# Mutating a minibinder against Armadillo repeat-containing X-linked protein 1

The target was Armadillo repeat-containing X-linked protein 1 from bears (Ursidae).

Target sequence: MGRTREAGCVAAGVVIGAGACYCVYRLTWGRDENFFALLFLGNYFTKIQIMKLIINFTENPAMTRELVSCKVPSELISLFNKEWDREILLNILTLFENINDNIKNEGLASSKKEFSRSSLFFLFKESGVCVKKIKALANHNDLVVKVKVLKVLTKL

Starting binder: SERRRRARELQRQAEEIERRLAELAEKYAEKAKKSGSNGAELMFAALKEFAELAAKLSEIIEQLNEVLS

The predicted pose of the binder on its target:
Amino acid sequence: MGRTREAGCVAAGVVIGAGACYCVYRLTWGRDENFFALLFLGNYFTKIQIMKLIINFTENPAMTRELVSCKVPSELISLFNKEWDREILLNILTLFENINDNIKNEGLASSKKEFSRSSLFFLFKESGVCVKKIKALANHNDLVVKVKVLKVLTKL
Amino acid sequence: SERRRRARELQRQAEEIERRLAELAEKYAEKAKKSGSNGAELMFAALKEFAELAAKLSEIIEQLNEVLS
Repeated sequence: MGRTREAGCVAAGVVIGAGACYCVYRLTWGRDENFFALLFLGNYFTKIQIMKLIINFTENPAMTRELVSCKVPSELISLFNKEWDREILLNILTLFENINDNIKNEGLASSKKEFSRSSLFFLFKESGVCVKKIKALANHNDLVVKVKVLKVLTKL
Repeated sequence: SERRRRARELQRQAEEIERRLAELAEKYAEKAKKSGSNGAELMFAALKEFAELAAKLSEIIEQLNEVLS
């Protein structure tokens, strides 16, 4: 059983060449569904496209229920950092806003025992960590970011 | 100049992969609007296609870094 010898090549970074896709699928499939791991496997452009895709998924309540149960890497919270550019910040703020709107609209808050502590639901709704990070962005230098932060915070 | 031509070809290939990533995002956004009970299957299909293109793009970027070093 030599299947664990490839485990290090995906966790540390993207495996270049013919094996990259295979390694990603084998490791993510064998552990947990980790859709959000894609955000951290690619370059800046890939990150933007995946964030836009996830945001589009959140416009469908049925898709949102699937998304909030997904396991998320702890690195996701790093996207709420003032050092990111405008587009990254606007996208993660929009994702946060949409998820929380859908949790409210679908009554998912009363079902919080159905979601693991590793889930997007817990990170965005229960942990309080994202709200703290968003509050720190209220004094951001970019006016567009500040306006978005204020909008998100007034919704709770 | 041979090095510069190789770099421009790699850049063109990267731009093509980036275009395909944007097309995939649009494709799956449209599918998500129509999705009913198959959300998990749609998410995994997206995962597979995006991972394949992201891996190709990473390979091209690595080659470009080698050419430019």

Every structure and outcome below came from computational prediction, and none was measured in an assay.

## Binder residues near target Phe57 and Gln49

The first mutant was Tyr28Leu+Leu42Tyr. Binder Tyr28, on helix 1, lay against target Phe57, and binder Leu42, on helix 2, against target Met63. Adding this pair was predicted to make binding far weaker. No reliable pose emerged, so neither swap could be singled out.

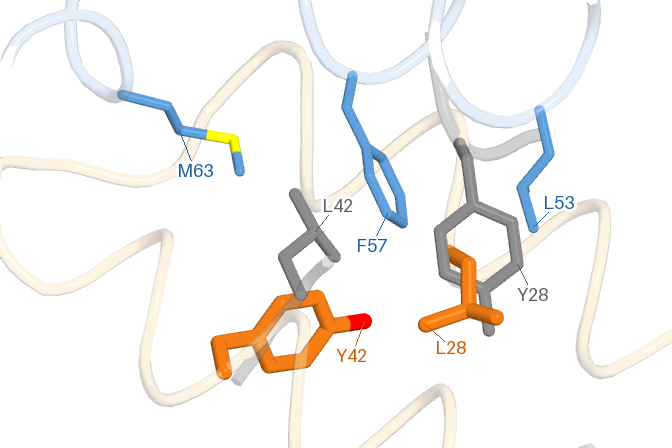
Tyr28Leu+Leu42Tyr near target Leu53, Phe57 and Met63, with old side chains gray, new ones orange and target residues blue. The close-ups each come from a single predicted structure, whose polar contacts are dashed; only those that persist from model to model count as bonds in the text.

Ala22Leu enlarged a helix 1 residue that grazed target Gln49. Checked in silico, it looked like a large downgrade. The binder could not be placed confidently, perhaps because leucine needed more room than the site offered.

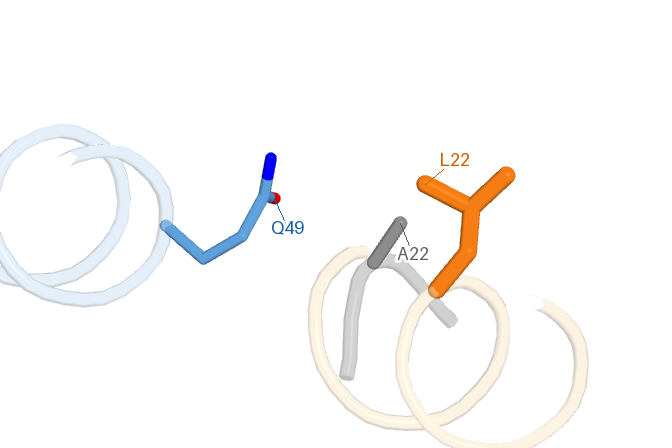
Ala22Leu laid onto the earlier pose, beside target Gln49.

## Along helix 2

In Phe44Ile+Glu52His+Ala55Glu, the original phenylalanine rested on target Glu33, the glutamate had no steady partner, and the alanine brushed target Cys21. Predicted binding got much worse. With no trustworthy pose to inspect, the cause remained open.

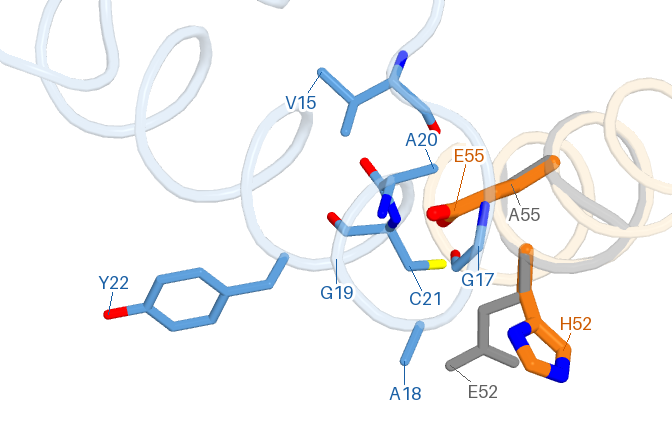
Ala55Glu and Glu52His laid onto the earlier pose, near target Gly17, Cys21 and Tyr22.

Met43Gln+Leu57Ile+Glu62Tyr replaced a methionine nestled among target Phe57, Met63, Glu66 and Leu67. The leucine only skimmed target Asn43 and Thr46, and the glutamate target Ile16. These mutations were expected to weaken binding greatly, and gave no dependable pose. A polar amide in that mostly greasy site was a plausible cause, though it was not tested alone.

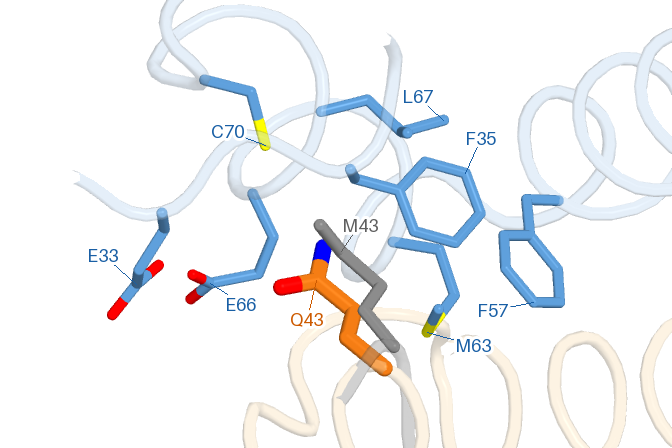
Met43Gln laid onto the earlier pose, among target Phe35, Phe57, Met63, Glu66 and Leu67.

Ala55Gly removed the methyl group that brushed target Cys21. In silico it looked like an upgrade, and it became the working design. The pose shifted, and the glycine backbone hydrogen-bonded to target Tyr22. Losing the side chain may have let the helix approach more closely.

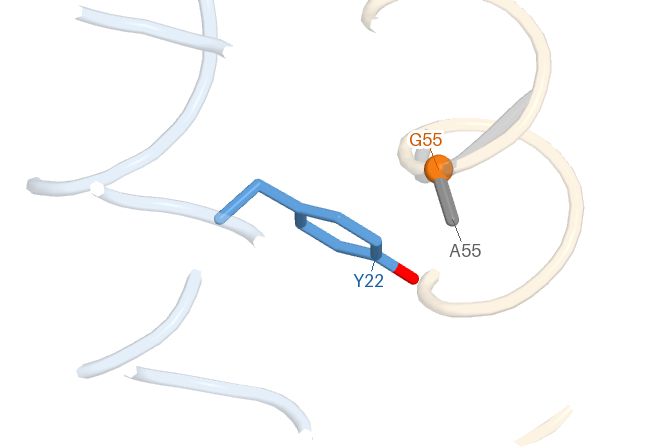
Ala55Gly beside target Tyr22, with the old binder laid onto the new pose.

## Helix 1 and the target stretch from Phe45 to Asn56

Ala25Val+Asn65Asp changed a helix 1 alanine that just reached target Gln49 and Leu53, and a helix 2 asparagine with no lasting contact. Modelled binding got far better, and both mutations were carried forward. The valine settled against target Gln49, Lys52 and Leu53, while binder Phe50 gained target Thr46. The aspartate still had no steady partner, so fuller packing by valine was the likelier explanation, although the pair was never separated.

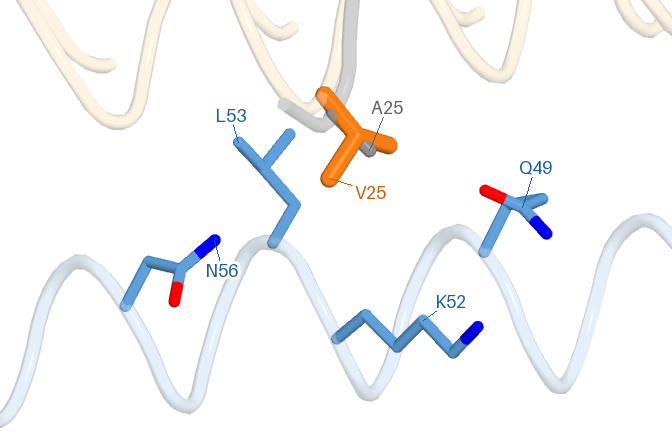
Ala25Val among target Gln49, Lys52, Leu53 and Asn56.

Leu21Asp+Ala40Tyr altered a helix 1 leucine resting on target Phe45 and a helix 2 alanine against target Glu66. Adding them was predicted to make binding far weaker. No convincing pose remained. A charge beside an aromatic face, crowding by tyrosine, or both could have been responsible.

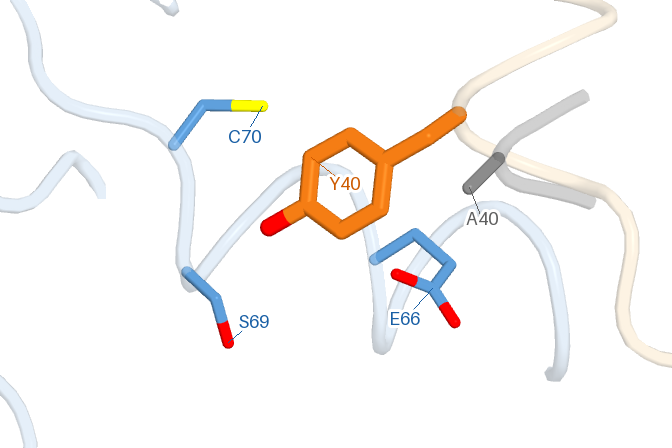
Ala40Tyr near target Glu66, Ser69 and Cys70.

Glu18Leu+Ala29Gly changed helix 1 residues that leaned on target Phe45 and Asn56, respectively. Checked computationally, it looked like a large downgrade. In a shifted pose, the leucine still met target Phe45, but the glycine scarcely reached target Asn56, which now hydrogen-bonded to the backbone of binder Val25. Glycine may have cost packing and helix stability here, though its share was unknown.

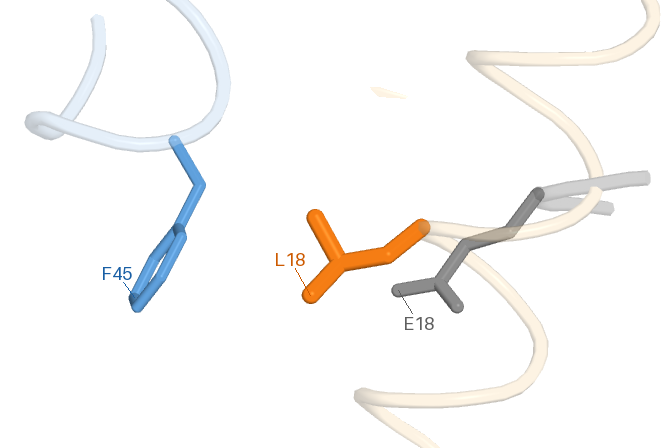
Glu18Leu beside target Phe45.

## Around target Leu38 and Phe45

Leu47Pro+Ala51Glu fell on helix 2, where the leucine contacted target Asn34, Phe35 and Leu38 and the alanine grazed that same Leu38. Computed binding got much worse, with no reliable placement. Either mutation could explain this, since proline disrupts helices and glutamate is costly to bury among hydrophobic residues.

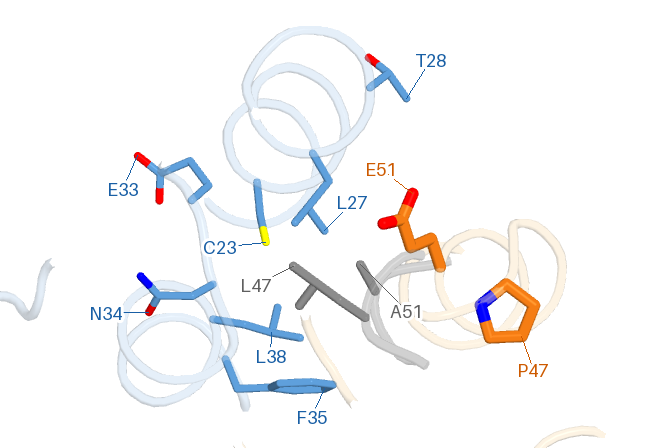
Leu47Pro+Ala51Glu laid onto the earlier pose, near target Asn34, Phe35 and Leu38.

Glu18Ala+Phe50Ser shortened the glutamate on target Phe45 and the helix 2 phenylalanine lying across target Thr46, Gln49 and Ile50. The pair was expected to weaken binding sharply. The pose became uncertain, possibly because serine could not fill the ring's space, though the alanine may also have contributed.

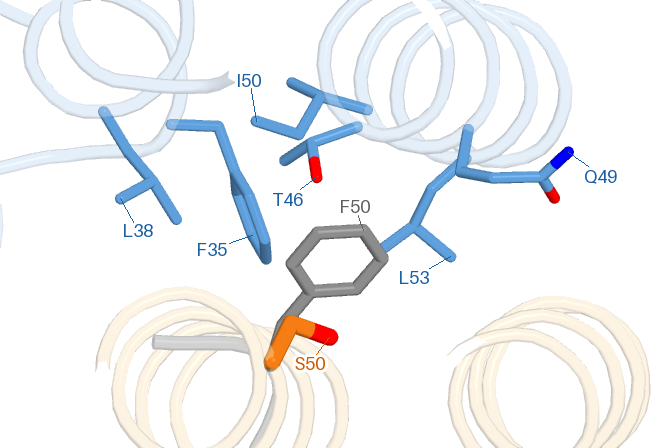
Phe50Ser laid onto the earlier pose, near target Thr46, Gln49, Ile50 and Leu53.

In Leu21Ile+Ala40Met+Leu57Val, the first two original residues sat against target Phe45 and Glu66, respectively, and the third skimmed target Asn43 and Thr46. In silico this looked like a downgrade. The isoleucine added target Gln49, the methionine kept target Glu66, and the valine grazed only target Asn43. Binder Ala46 gained target Leu53, while binder Leu47 lost target Asn34. These mixed changes did not explain the decline.

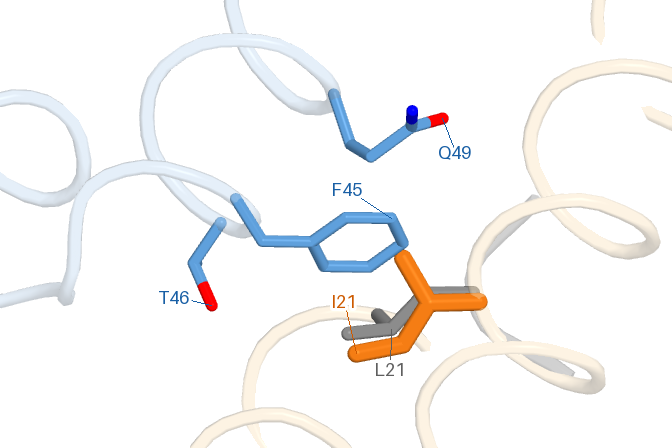
Leu21Ile near target Phe45, Thr46 and Gln49.

Ala51Ile enlarged the alanine that just reached target Leu38. Predicted binding stayed about where it was, and the working design was unchanged. The isoleucine touched target Tyr22, Arg26 and Leu38, a reminder that extra contact need not bring a benefit.

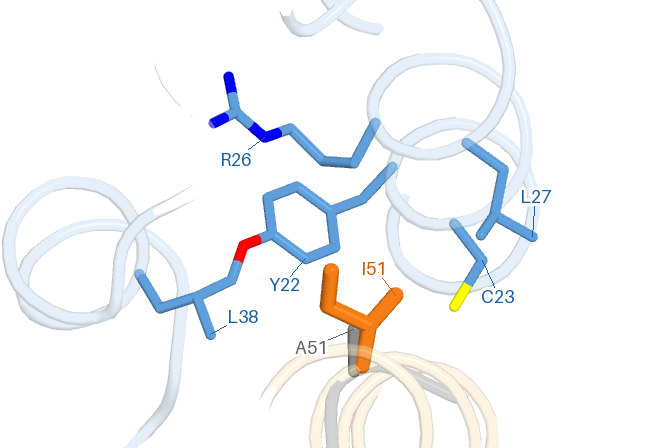
Ala51Ile among target Tyr22, Arg26 and Leu38.

Glu18Asp+Leu57Pro changed the glutamate on target Phe45 and the leucine skimming target Asn43 and Thr46. Adding them was predicted to make binding far weaker. The aspartate kept its partner and the proline grazed target Asn43, but the pose moved and binder Phe50 lost target Thr46. Distortion of helix 2 by proline was a reasonable but unproven explanation.

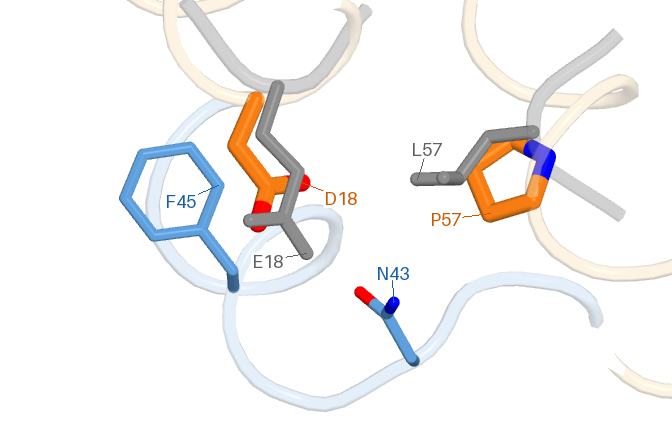
Glu18Asp+Leu57Pro near target Asn43 and Phe45, with the old binder laid onto the new pose.

## Across the contact face of both helices

Leu21Ile+Met43Leu+Ala51Ile replaced the leucine on target Phe45, the methionine among target Phe57, Met63, Glu66 and Leu67, and the alanine near target Leu38. Checked in silico, it looked like an upgrade, and all three mutations entered the working design.

In the shifted pose, binder Ile21 met target Phe45 and Gln49, binder Leu43 met target Phe35, Phe57 and Met63, and binder Ile51 met target Tyr25 and Leu38. Binder Leu42 moved from target Met63 to Phe57, binder Ala32 gained target Asn56, and binder Leu47 lost target Asn34. Binder Ser35 now hydrogen-bonded to target Asn60 through its side chain instead of its backbone. Leucine may have suited the aromatic patch, but it was never tried alone, and the three could have acted together.

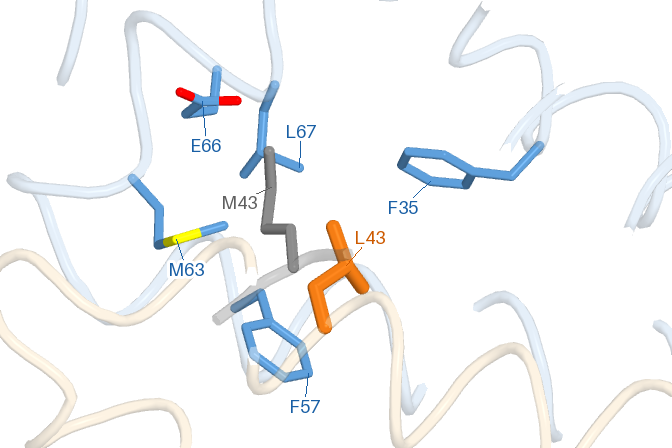
Met43Leu among target Phe35, Phe57, Met63, Glu66 and Leu67.

Val25Gln put a longer, polar side chain where valine lay against target Gln49, Lys52 and Leu53. Modelled binding got much worse. The glutamine hydrogen-bonded to target Gln49 and Asn56 and still touched target Leu53, but the pose shifted. Despite some gains elsewhere, binder Glu18, Leu43 and Ile51 lost target Phe45, Met63 and Leu38, respectively. The new hydrogen bonds apparently did not repay the disturbed packing.

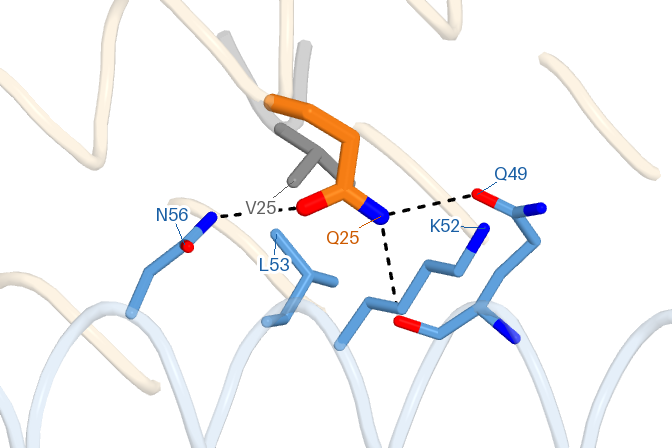
Val25Gln among target Gln49, Lys52, Leu53 and Asn56.

Phe50Met+Leu57His+Ser58Glu changed the ring on target Thr46, Gln49 and Ile50, a leucine now grazing target Phe45 and Thr46, and a serine without a steady partner. The set was expected to weaken binding greatly. The methionine traded target Thr46 for Leu53, the histidine hydrogen-bonded to target Asn43, and the glutamate brushed target Gly17, Ala20 and Gly42. Among other rearrangements, binder Ala32 lost target Asn56 and binder Ile51 lost target Tyr25. A flexible chain may have been a poor substitute for the ring, but no mutation was isolated.

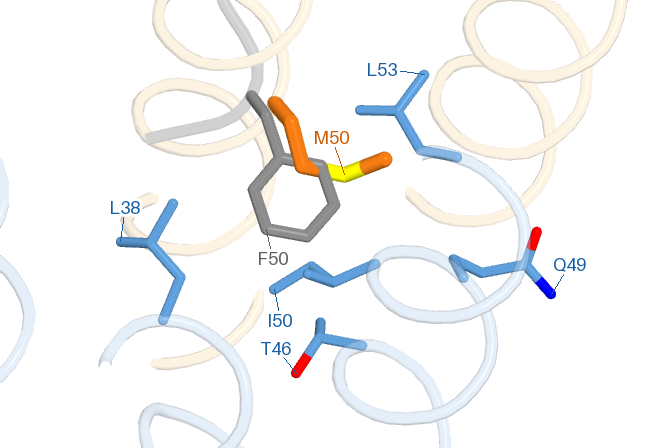
Phe50Met near target Leu38, Thr46, Gln49, Ile50 and Leu53.

Ile51Thr put a smaller, hydroxyl-bearing residue where isoleucine contacted target Tyr25 and Leu38. In silico it looked like a downgrade. The threonine only grazed target Leu38, and as the pose shifted, binder Val25 lost target Lys52 and binder Ala32 lost target Asn56. Because alanine had roughly matched isoleucine earlier, polarity seemed a likelier cause than size alone.

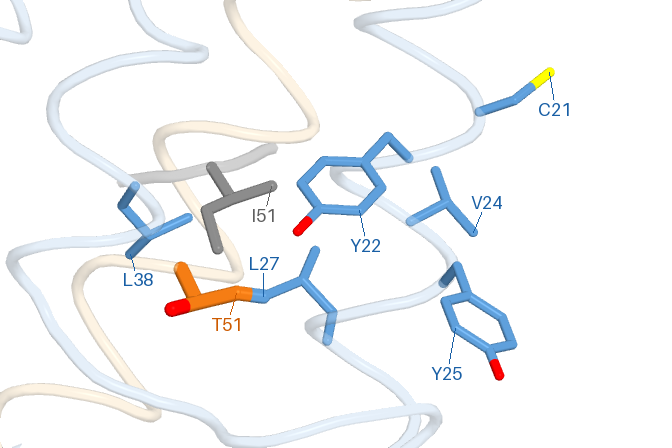
Ile51Thr near target Tyr22, Tyr25 and Leu38.

## The whole interface

The best design carried Leu21Ile+Ala25Val+Met43Leu+Ala51Ile+Ala55Gly+Asn65Asp. It was predicted to bind far better than the start, with a confidently modelled interface.

Final binder: SERRRRARELQRQAEEIERRIAELVEKYAEKAKKSGSNGAELLFAALKEFIELAGKLSEIIEQLDEVLS

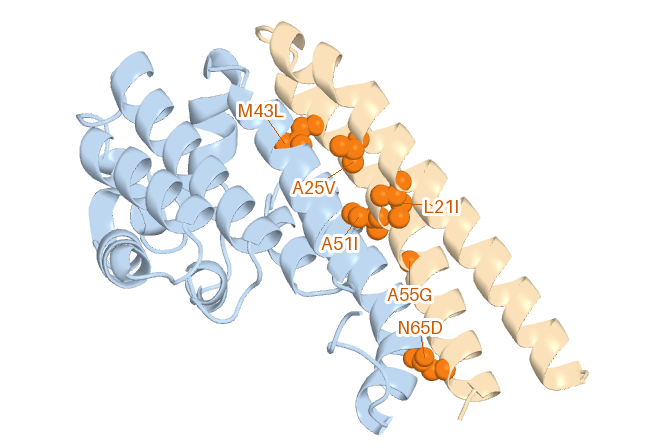
The final complex, with the target pale blue, the binder pale orange and side chains that differ from the start as orange spheres.

The predictions favored a largely hydrophobic face spread over both binder helices. On helix 1, that meant a branched nonpolar residue at position 21 against target Phe45, which binder Glu18 also touched, and a compact valine at 25 against target Gln49, Lys52 and Leu53. Binder Ala32 and Ser35 supplied hydrogen bonds to target Asn60, though neither was varied.

On helix 2, they favored leucines at 43 and 47 around target Phe35, the former also reaching target Phe57 and Met63, and phenylalanine at 50 across target Thr46, Gln49 and Ile50. Those preferences rested on combined mutations. Single mutations supported a nonpolar residue at binder position 51 and glycine at 55.

The clearest things to avoid in the binder were leucine at 22, glutamine at 25 and threonine at 51. Less directly, the predictions argued against prolines in helix 2 and against polar or charged replacements at 21, 43 and 50.